The target was a bacterial MaoC-like domain-containing protein: MPTLSTVAVGTRLVERTHEPSMVSLFLYNAVIWNPHRIHFDETYTTQVEKHRGIVVDGPLQGDWLSQAVTEWLGDDGALLELEYSNRRAAYLGERLRAGGEVTAIDTSLGTVTLSIYIKTGNDVVTSPGRAVVRLRA

The starting binder was a nanobody: QVQLQESGGGLVQAGGSLRLSCAASGSSISGKVLGWYRQAPGKLRELVAAISSGGNTLYADSVKGRFTISRDNAKNTVYLQMNSLKAEDTAVYYCNALRRRRGGLYQYWGQGTQVTVSS

This is the structural model for those sequences.
């Protein structure tokens, strides 16, 4: 369990491996985002995408990123913010790895900033991001 | 930046009820997807319930029929009504706000509120 006294810039998360087959979070995107007018086009695109190859959605990758951070934090740390971009498609059937690295420590606020990522088996980053956490002293 | 503060957790007997609140500040919850997650010791953080900006809801199978998520945009607050509580509902409960912008996703998290269900 990391603390402000034990963490250093360059500290890495334990990577979590995911093999996406989670249709429920894909439906989460379709159901929860659907009320916006843009979601009519998104729903049609989801049906067509099923015919062309299945792409892992951004919110599912967000859940994987948050899990990698919160598992590292343990019981005493807090995840405050998480942001990430979907820069490249990630596909169902790939082994995807969620991880990260400490890039900054603010001892006055008790916060730590991480660079986070989703990578393919080829080490290609599909979703780079950033997290802010609070650690105990 | 959006700040989220949970309240309403505590100790309750099995079969009892609690109502969690999450007050947002710094930005409106309008237009955002709001959620409740929970994490028990040694377990992964899991989605419990979510509510879209238009009011559509989604629940984990383990809580369907027992928990109700709602939002009050005017009060900038999201709620989780938890009924028929069970020992396995014991966890820290976290409020989450999710917004999609310009190809990116932004999540804001509360610090959590402990719910303990005694048998």
């Amino acid at each position: 369990m990391p603390t402000l006294s034990t963490v250093a810039v360059g500290t890495r998360l334990v990577e979590r491996t995911h093999e996406p087959s989670m249709v429920s979070l894909f439906l989460y995107n379709a159901v929860i985002w659907n009320p916006h007018r843009i979601h009519f086009d998104e729903t049609y695109t989801t049906q067509v995408e099923k015919h062309r190859g299945i792409v892992v959605d951004g919110p599912l990758q967000g859940d994987w990123l948050s899990q990698a951070v919160t598992e590292w934090l343990g019981d005493d740390g807090a995840l405050l913010e998480l942001e990430y971009s979907n820069r490249r498609a990630a596909y169902l059937g790939e082994r995807l790895r969620a991880g990260g690295e400490v890039t900054a420590i603010d001892t006055s606020l008790g916060t730590v900033t991480l660079s986070i990522y989703i990578k393919t088996g080829n080490d290609v980053v599909t979703s780079p991001g950033r997290a802010v956490v609070r650690l105990r002293a | 930046q959006v700040q989220l503060q949970e309240s309403g957790g505590g100790l309750v007997q099995a079969g009892g009820s609690l109502r969690l609140s999450c007050a947002a500040s710094g930005s409106s919850i309008s237009g955002k997807v709001l959620g409740w997650y929970r994490q028990a010791p040694g377990k992964l953080r899991e989605l419990v319930a979510a509510i879209s900006s238009g009011g559509n809801t989604l629940y984990a199978d383990s809580v369907k029929g027992r928990f109700t998520i709602s939002r009050d945009n005017a009060k900038n607050t999201v709620y989780l009504q938890m009924n028929s509580l069970k020992a396995e509902d014991t966890a820290v409960y976290y409020c989450n706000a999710l917004r999609r912008r310009r190809g990116g996703l932004y999540q804001y998290w509360g610090q959590g509120t402990q719910v303990t269900v005694s048998s």

The site had a helical part, including target Tyr28, Ile32, Trp33, Pro59 and Asp63, and a strand running from Leu79 to Ser85. The binder's CDR1 and CDR2 lay around target Ile32, while CDR3 and the following framework paired with the strand through backbone hydrogen bonds. Numbering is sequential along each chain, not an antibody scheme. All structures and binding changes were computed, and none was confirmed by measurement. Each round modified the best design so far, called the reference.

## Round 1: S52Y

Binder Ser52, in CDR2, rested against target Ile32. The swap to tyrosine was predicted to be severely damaging. No reliable complex emerged, perhaps because the ring needed more room than this spot offered.

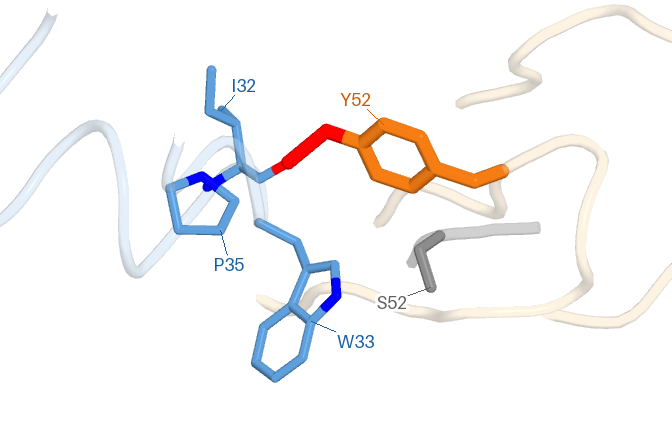
S52Y near target Ile32, Trp33 and Pro35, with the old side chain gray, the new one orange and target residues blue. The close-ups each come from a single predicted structure, whose polar contacts are dashed; the text goes by what most predictions agree on, which may be fewer bonds.

## Round 2: S52L/N56L/L58S

In CDR2, Ser52 touched target Ile32, Asn56 grazed Val31 and Ile32, and Leu58 covered Tyr28 and Ile32. The combination was expected to reduce affinity sharply. The binder could not be placed with confidence. Crowding at 52 or lost hydrophobic cover at 58 might have contributed.

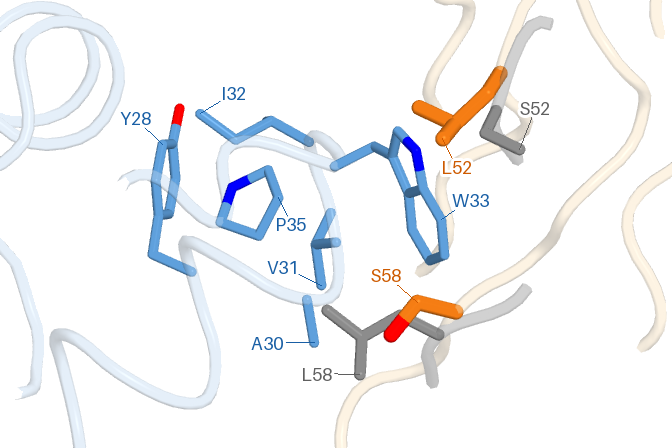
L58S and S52L beside target Tyr28, Val31, Ile32 and Trp33.

## Round 3: R100F/Y106Q/Q107D

In CDR3, Arg100 lay against target Trp33, Tyr106 met Glu83, and Gln107 paired with the Leu82 backbone. These swaps were predicted to impair binding greatly, leaving no trustworthy pose. Removing a positive charge and adding a negative one may have suited this acidic surface poorly.

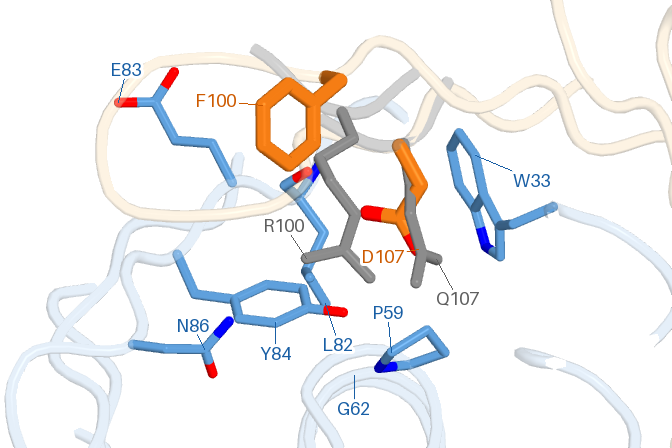
R100F and Q107D laid onto the earlier pose, near target Trp33, Leu82 and Glu83.

## Round 4: R100M

Binder Arg100, against target Trp33, was changed alone. Methionine came out far behind in the prediction, with no dependable pose. Since it kept a long, flexible chain, the missing charge or hydrogen-bonding ability was the likelier cause.

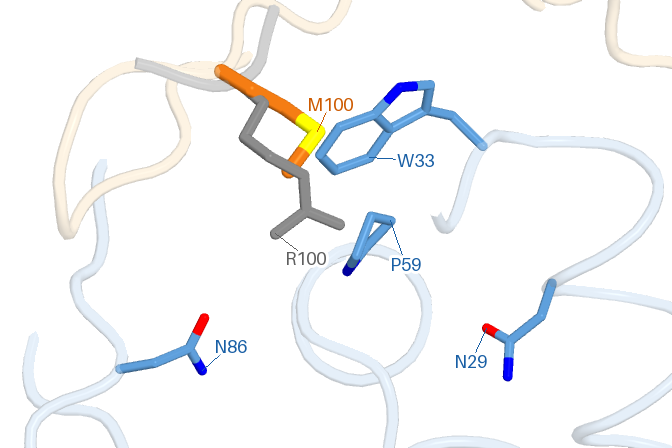
R100M near target Asn29, Trp33 and Pro59.

## Round 5: A50F

Binder Ala50, in CDR2, sat against target Tyr28 and Ile32. Phenylalanine was predicted to diminish binding drastically. The complex became uncertain, suggesting that a gap fitting a methyl group could not hold a ring.

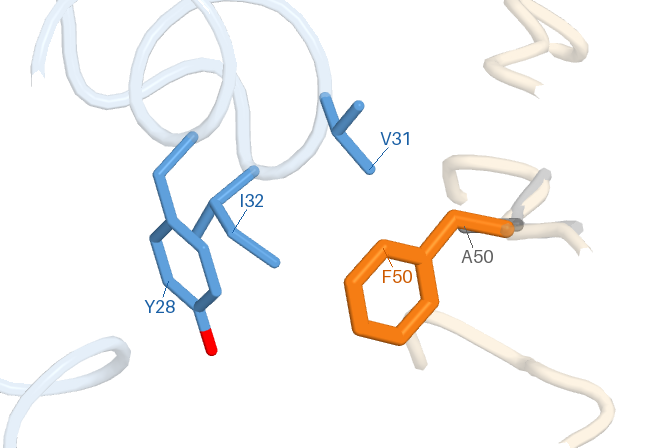
A50F beside target Tyr28, Val31 and Ile32.

## Round 6: L98I

Binder Leu98, in CDR3, leaned on target Trp33. Isoleucine was predicted to be advantageous and became part of the reference.

Ile98 kept that contact. Binder Arg100, Arg101 and Tyr106 gained hydrogen bonds to the target's Trp33 backbone, Ser85 and Glu83, respectively, while contacts with target Arg16, Gly58 and Glu81 faded. Branching nearer the backbone may have repositioned the loop.

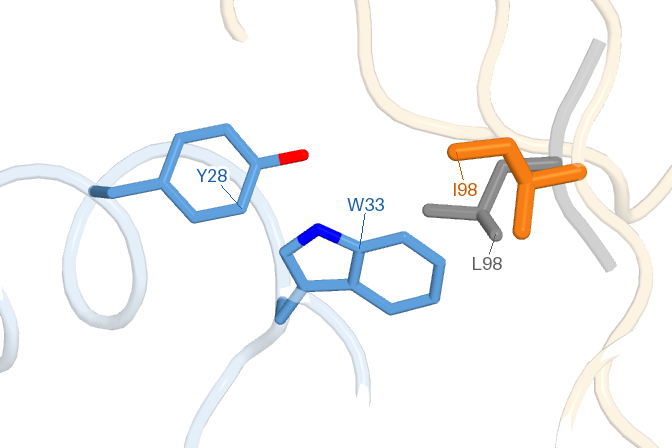
L98I beside target Tyr28 and Trp33.

## Round 7: N56V

Binder Asn56 only brushed target Val31 and Ile32. Valine was expected to reduce affinity substantially. It skimmed target Ala30 and Val31, while binder Val33, Ala50 and Gly42 lost contacts with target Trp33, Ile32 and Asp75, respectively. An altered CDR2 turn could have spread the disturbance, since valine adopts turn conformations less readily than asparagine.

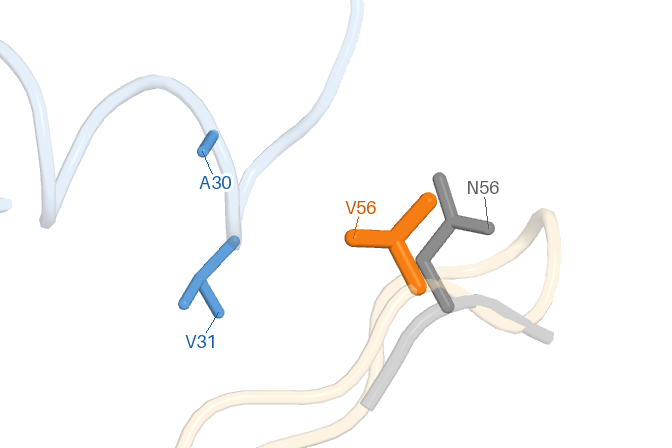
N56V near target Ala30 and Val31.

## Round 8: I98K/R100K/G104I

Binder Ile98 and Arg100 both touched target Trp33, with Arg100 also bonding to its backbone, and Gly104 hovered near target residues 84 to 86. Together the swaps were predicted to boost binding, and all were carried forward.

Lys98 stayed against target Trp33 and formed a salt bridge with Asp63, which also accepted a hydrogen bond from binder Tyr37. Lys100 had no lasting contact, Ile104 hardly reached the strand, and hydrogen bonds to target Ser85 and Asn86 disappeared. The salt bridge was a plausible benefit, but this round could not separate the swaps.

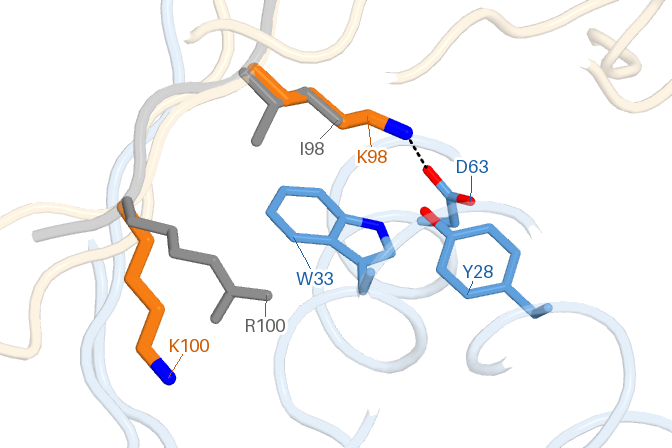
I98K and R100K near target Tyr28, Trp33 and Asp63.

## Round 9: K98L

Binder Lys98 touched target Trp33 and paired with Asp63. Restoring leucine was predicted to impair binding. Leu98 met target Trp33 and Pro59, and binder Lys100 reached Trp33, but the salt bridge vanished, as did binder Gln107's hydrogen bond to target Gly62. This isolated swap supported lysine's value: its chain could cover the ring while its tip met the acid.

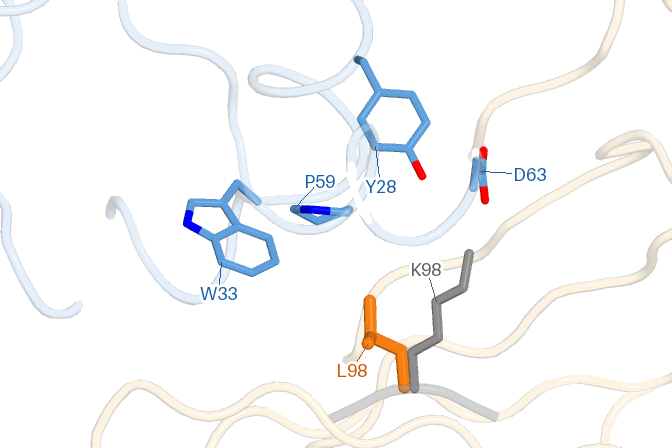
K98L near target Trp33, Pro59 and Asp63.

## Round 10: S52L/Y106T/Y108R

Binder Ser52, Tyr106 and Tyr108 contacted target Ile32, Glu83 and Glu81, respectively. The variant came out behind in the prediction. Arg108 formed a salt bridge with target Glu81, but Thr106 scarcely reached the strand and Leu52 shifted to Trp33. Binder Val33 and Ala50 left target Ile32, and the Lys98 salt bridge broke. These losses apparently outweighed the new charge pair.

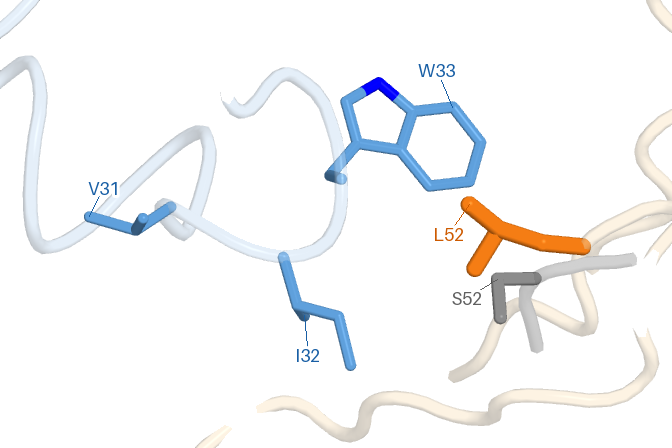
S52L beside target Val31, Ile32 and Trp33.

## Round 11: G103F

Binder Gly103, in CDR3, lightly touched target Tyr84, Ser85 and Asn86. Phenylalanine was predicted to diminish binding. Its backbone hydrogen-bonded to that of target Asn86, but its ring found no partner. The contacts did not explain the decline, though glycine's flexibility may have mattered.

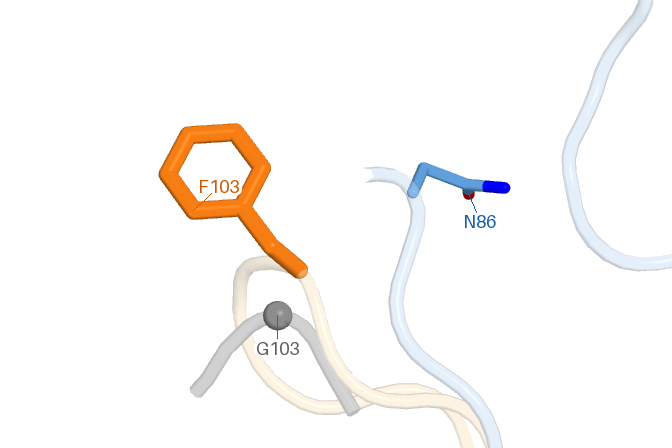
G103F near target Asn86.

## Round 12: I51D/L58Y/G103L

Binder Ile51 grazed target Ile32, Leu58 rested on Val31 and Ile32, and Gly103 skirted residues 84 to 86. The set was predicted to be damaging. The binder adopted a different pose, with Asp51 and Tyr58 making no stable contact and Leu103 just reaching target Leu80. No single swap could be blamed.

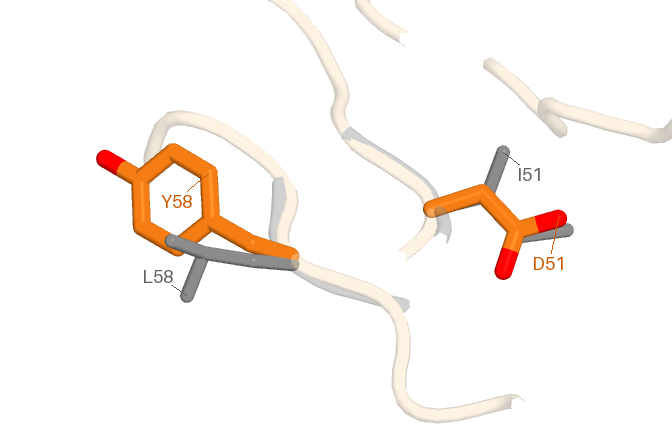
L58Y and I51D, with the old binder laid onto the new pose and no target residue close enough to draw.

## Round 13: V33Y

Binder Val33, in CDR1, nestled against target Ile32 and Trp33. Tyrosine was expected to reduce affinity markedly. It touched both and hydrogen-bonded to their backbones, yet binder Ala50 lost Ile32 and Lys98 lost Trp33. The larger residue probably pushed its neighbors away from the target.

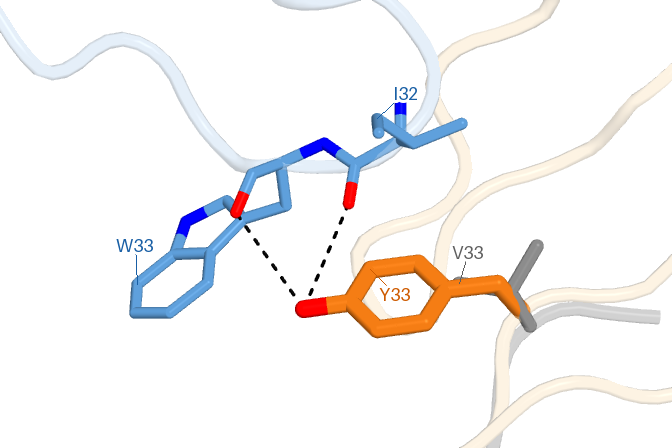
V33Y against target Ile32 and Trp33.

## Round 14: V33I/G103M/L105V

Binder Val33 touched target Ile32 and Trp33, and Gly103 bordered the strand. Leu105, in CDR3, contacted target Gly58, Pro59 and Tyr84, and paired with the Tyr84 backbone. The swaps were predicted to impair binding severely.

Ile33 held no steady contact, Met103 remained peripheral, and Val105 kept only target Tyr84. Binder Ser52 and Gln107 also lost target Ile32 and Gly62, respectively. Fit seemed to suffer at both ends of the site.

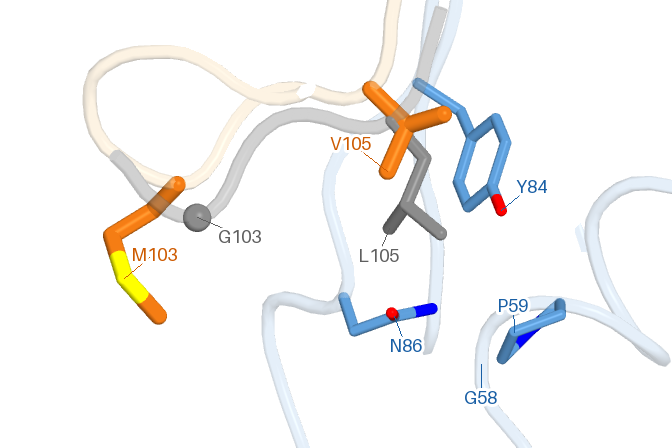
L105V and G103M near target Gly58, Pro59, Tyr84 and Asn86.

## Round 15: I104G/L105Y/Y106F

Binder Ile104 skimmed the strand, Leu105 met target Gly58, Pro59 and Tyr84, and Tyr106 lay on Glu83. The combination was predicted to be tolerated, with essentially no change, and the reference stayed.

Tyr105 added target Trp33 to its partners, Phe106 kept Glu83, and Gly104 remained peripheral. Binder Arg101 gained bonds to target Glu83 and Ser85, and Gly103 to Asn86. The extra contacts brought no net predicted gain.

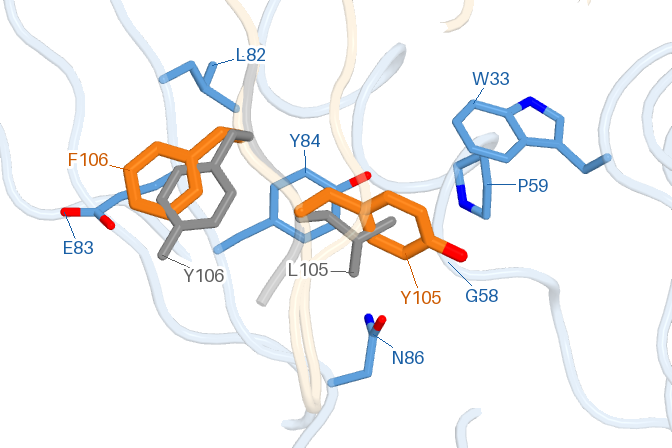
L105Y and Y106F near target Trp33, Pro59, Glu83 and Tyr84.

## Round 16: L105Y

Binder Leu105, among target Gly58, Pro59 and Tyr84, was now changed alone. Tyrosine was expected to enhance affinity and entered the reference. It kept the same partners and backbone bond, so its broad ring probably filled the space better. By inference, I104G, Y106F or both had offset this benefit in the previous round.

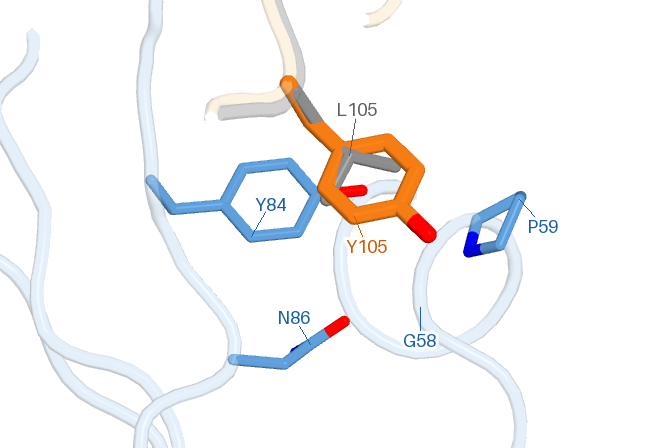
L105Y beside target Gly58, Pro59 and Tyr84.

## Round 17: I51Y

Binder Ile51 had only marginal contact with target Ile32. Tyrosine came out about level in the prediction and was not retained. It made no persistent target contact, suggesting that this side chain contributed little to the interface.

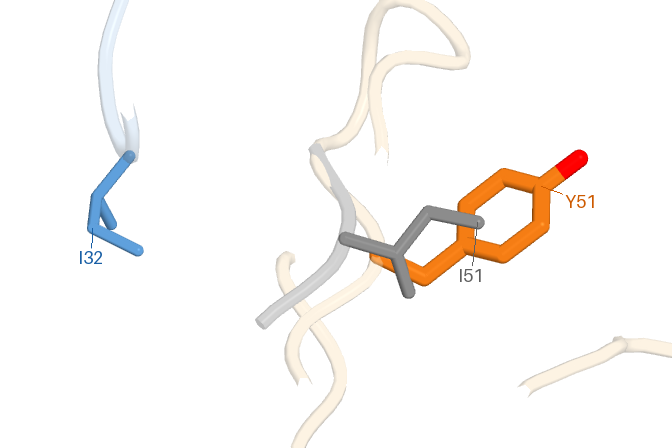
I51Y near target Ile32.

## Round 18: V33Y/Y105V/Q107V

Binder Val33 touched target Ile32 and Trp33, and Tyr105 met Gly58, Pro59 and Tyr84. Gln107 paired with target Leu82 and hydrogen-bonded to the Gly62 backbone. These swaps were predicted to diminish binding greatly.

Both valines preserved strand pairing, but Val105 lost target Gly58 and Pro59, and Val107 lost Gly62. Tyr33 kept only target Ile32, and binder Lys98 left Trp33. New framework contacts with target Asp63 and Ser66 apparently could not compensate, although V33Y alone might have accounted for the decline.

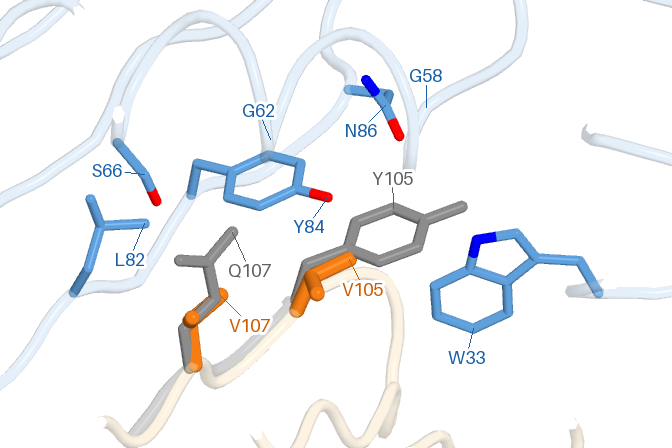
Q107V and Y105V near target Gly58, Gly62, Leu82 and Tyr84.

## What the predictions favored

The best design came from round 16: QVQLQESGGGLVQAGGSLRLSCAASGSSISGKVLGWYRQAPGKLRELVAAISSGGNTLYADSVKGRFTISRDNAKNTVYLQMNSLKAEDTAVYYCNAKRKRRGIYYQYWGQGTQVTVSS

It carried L98K/R100K/G104I/L105Y, had a confidently modelled interface and came out far ahead of the start in the prediction.

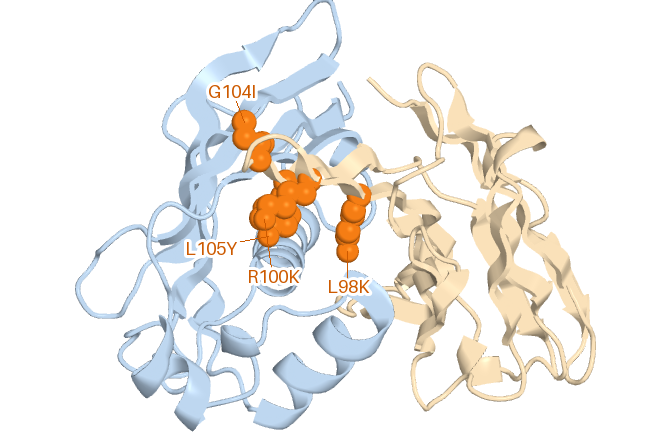
The final complex, with the target pale blue, the binder pale orange and side chains differing from the start as orange spheres.

Along the target's strand, the predictions favored a binder whose residues 105, 107 and 109 paired with the backbones of Tyr84, Leu82 and Leu80. Side chains appeared to matter too: binder 105 did best as tyrosine against target Gly58, Pro59 and Tyr84, and Gln107 offered a polar link to target Gly62. At binder 98, the preferred lysine covered target Trp33, hydrogen-bonded to Tyr28 and joined binder Tyr37 in engaging Asp63. Position 100 appeared to prefer a positive residue, even without steady contact.

Around target Ile32, the predictions favored keeping the binder's compact Val33, Ala50 and Ser52, with Leu58 alongside and Asn56 in the turn. They argued against rings at binder 33, 50 or 52, hydrophobic replacements at 56, 100 or 103, and new bonds gained at the expense of the fit around target Ile32 and Trp33.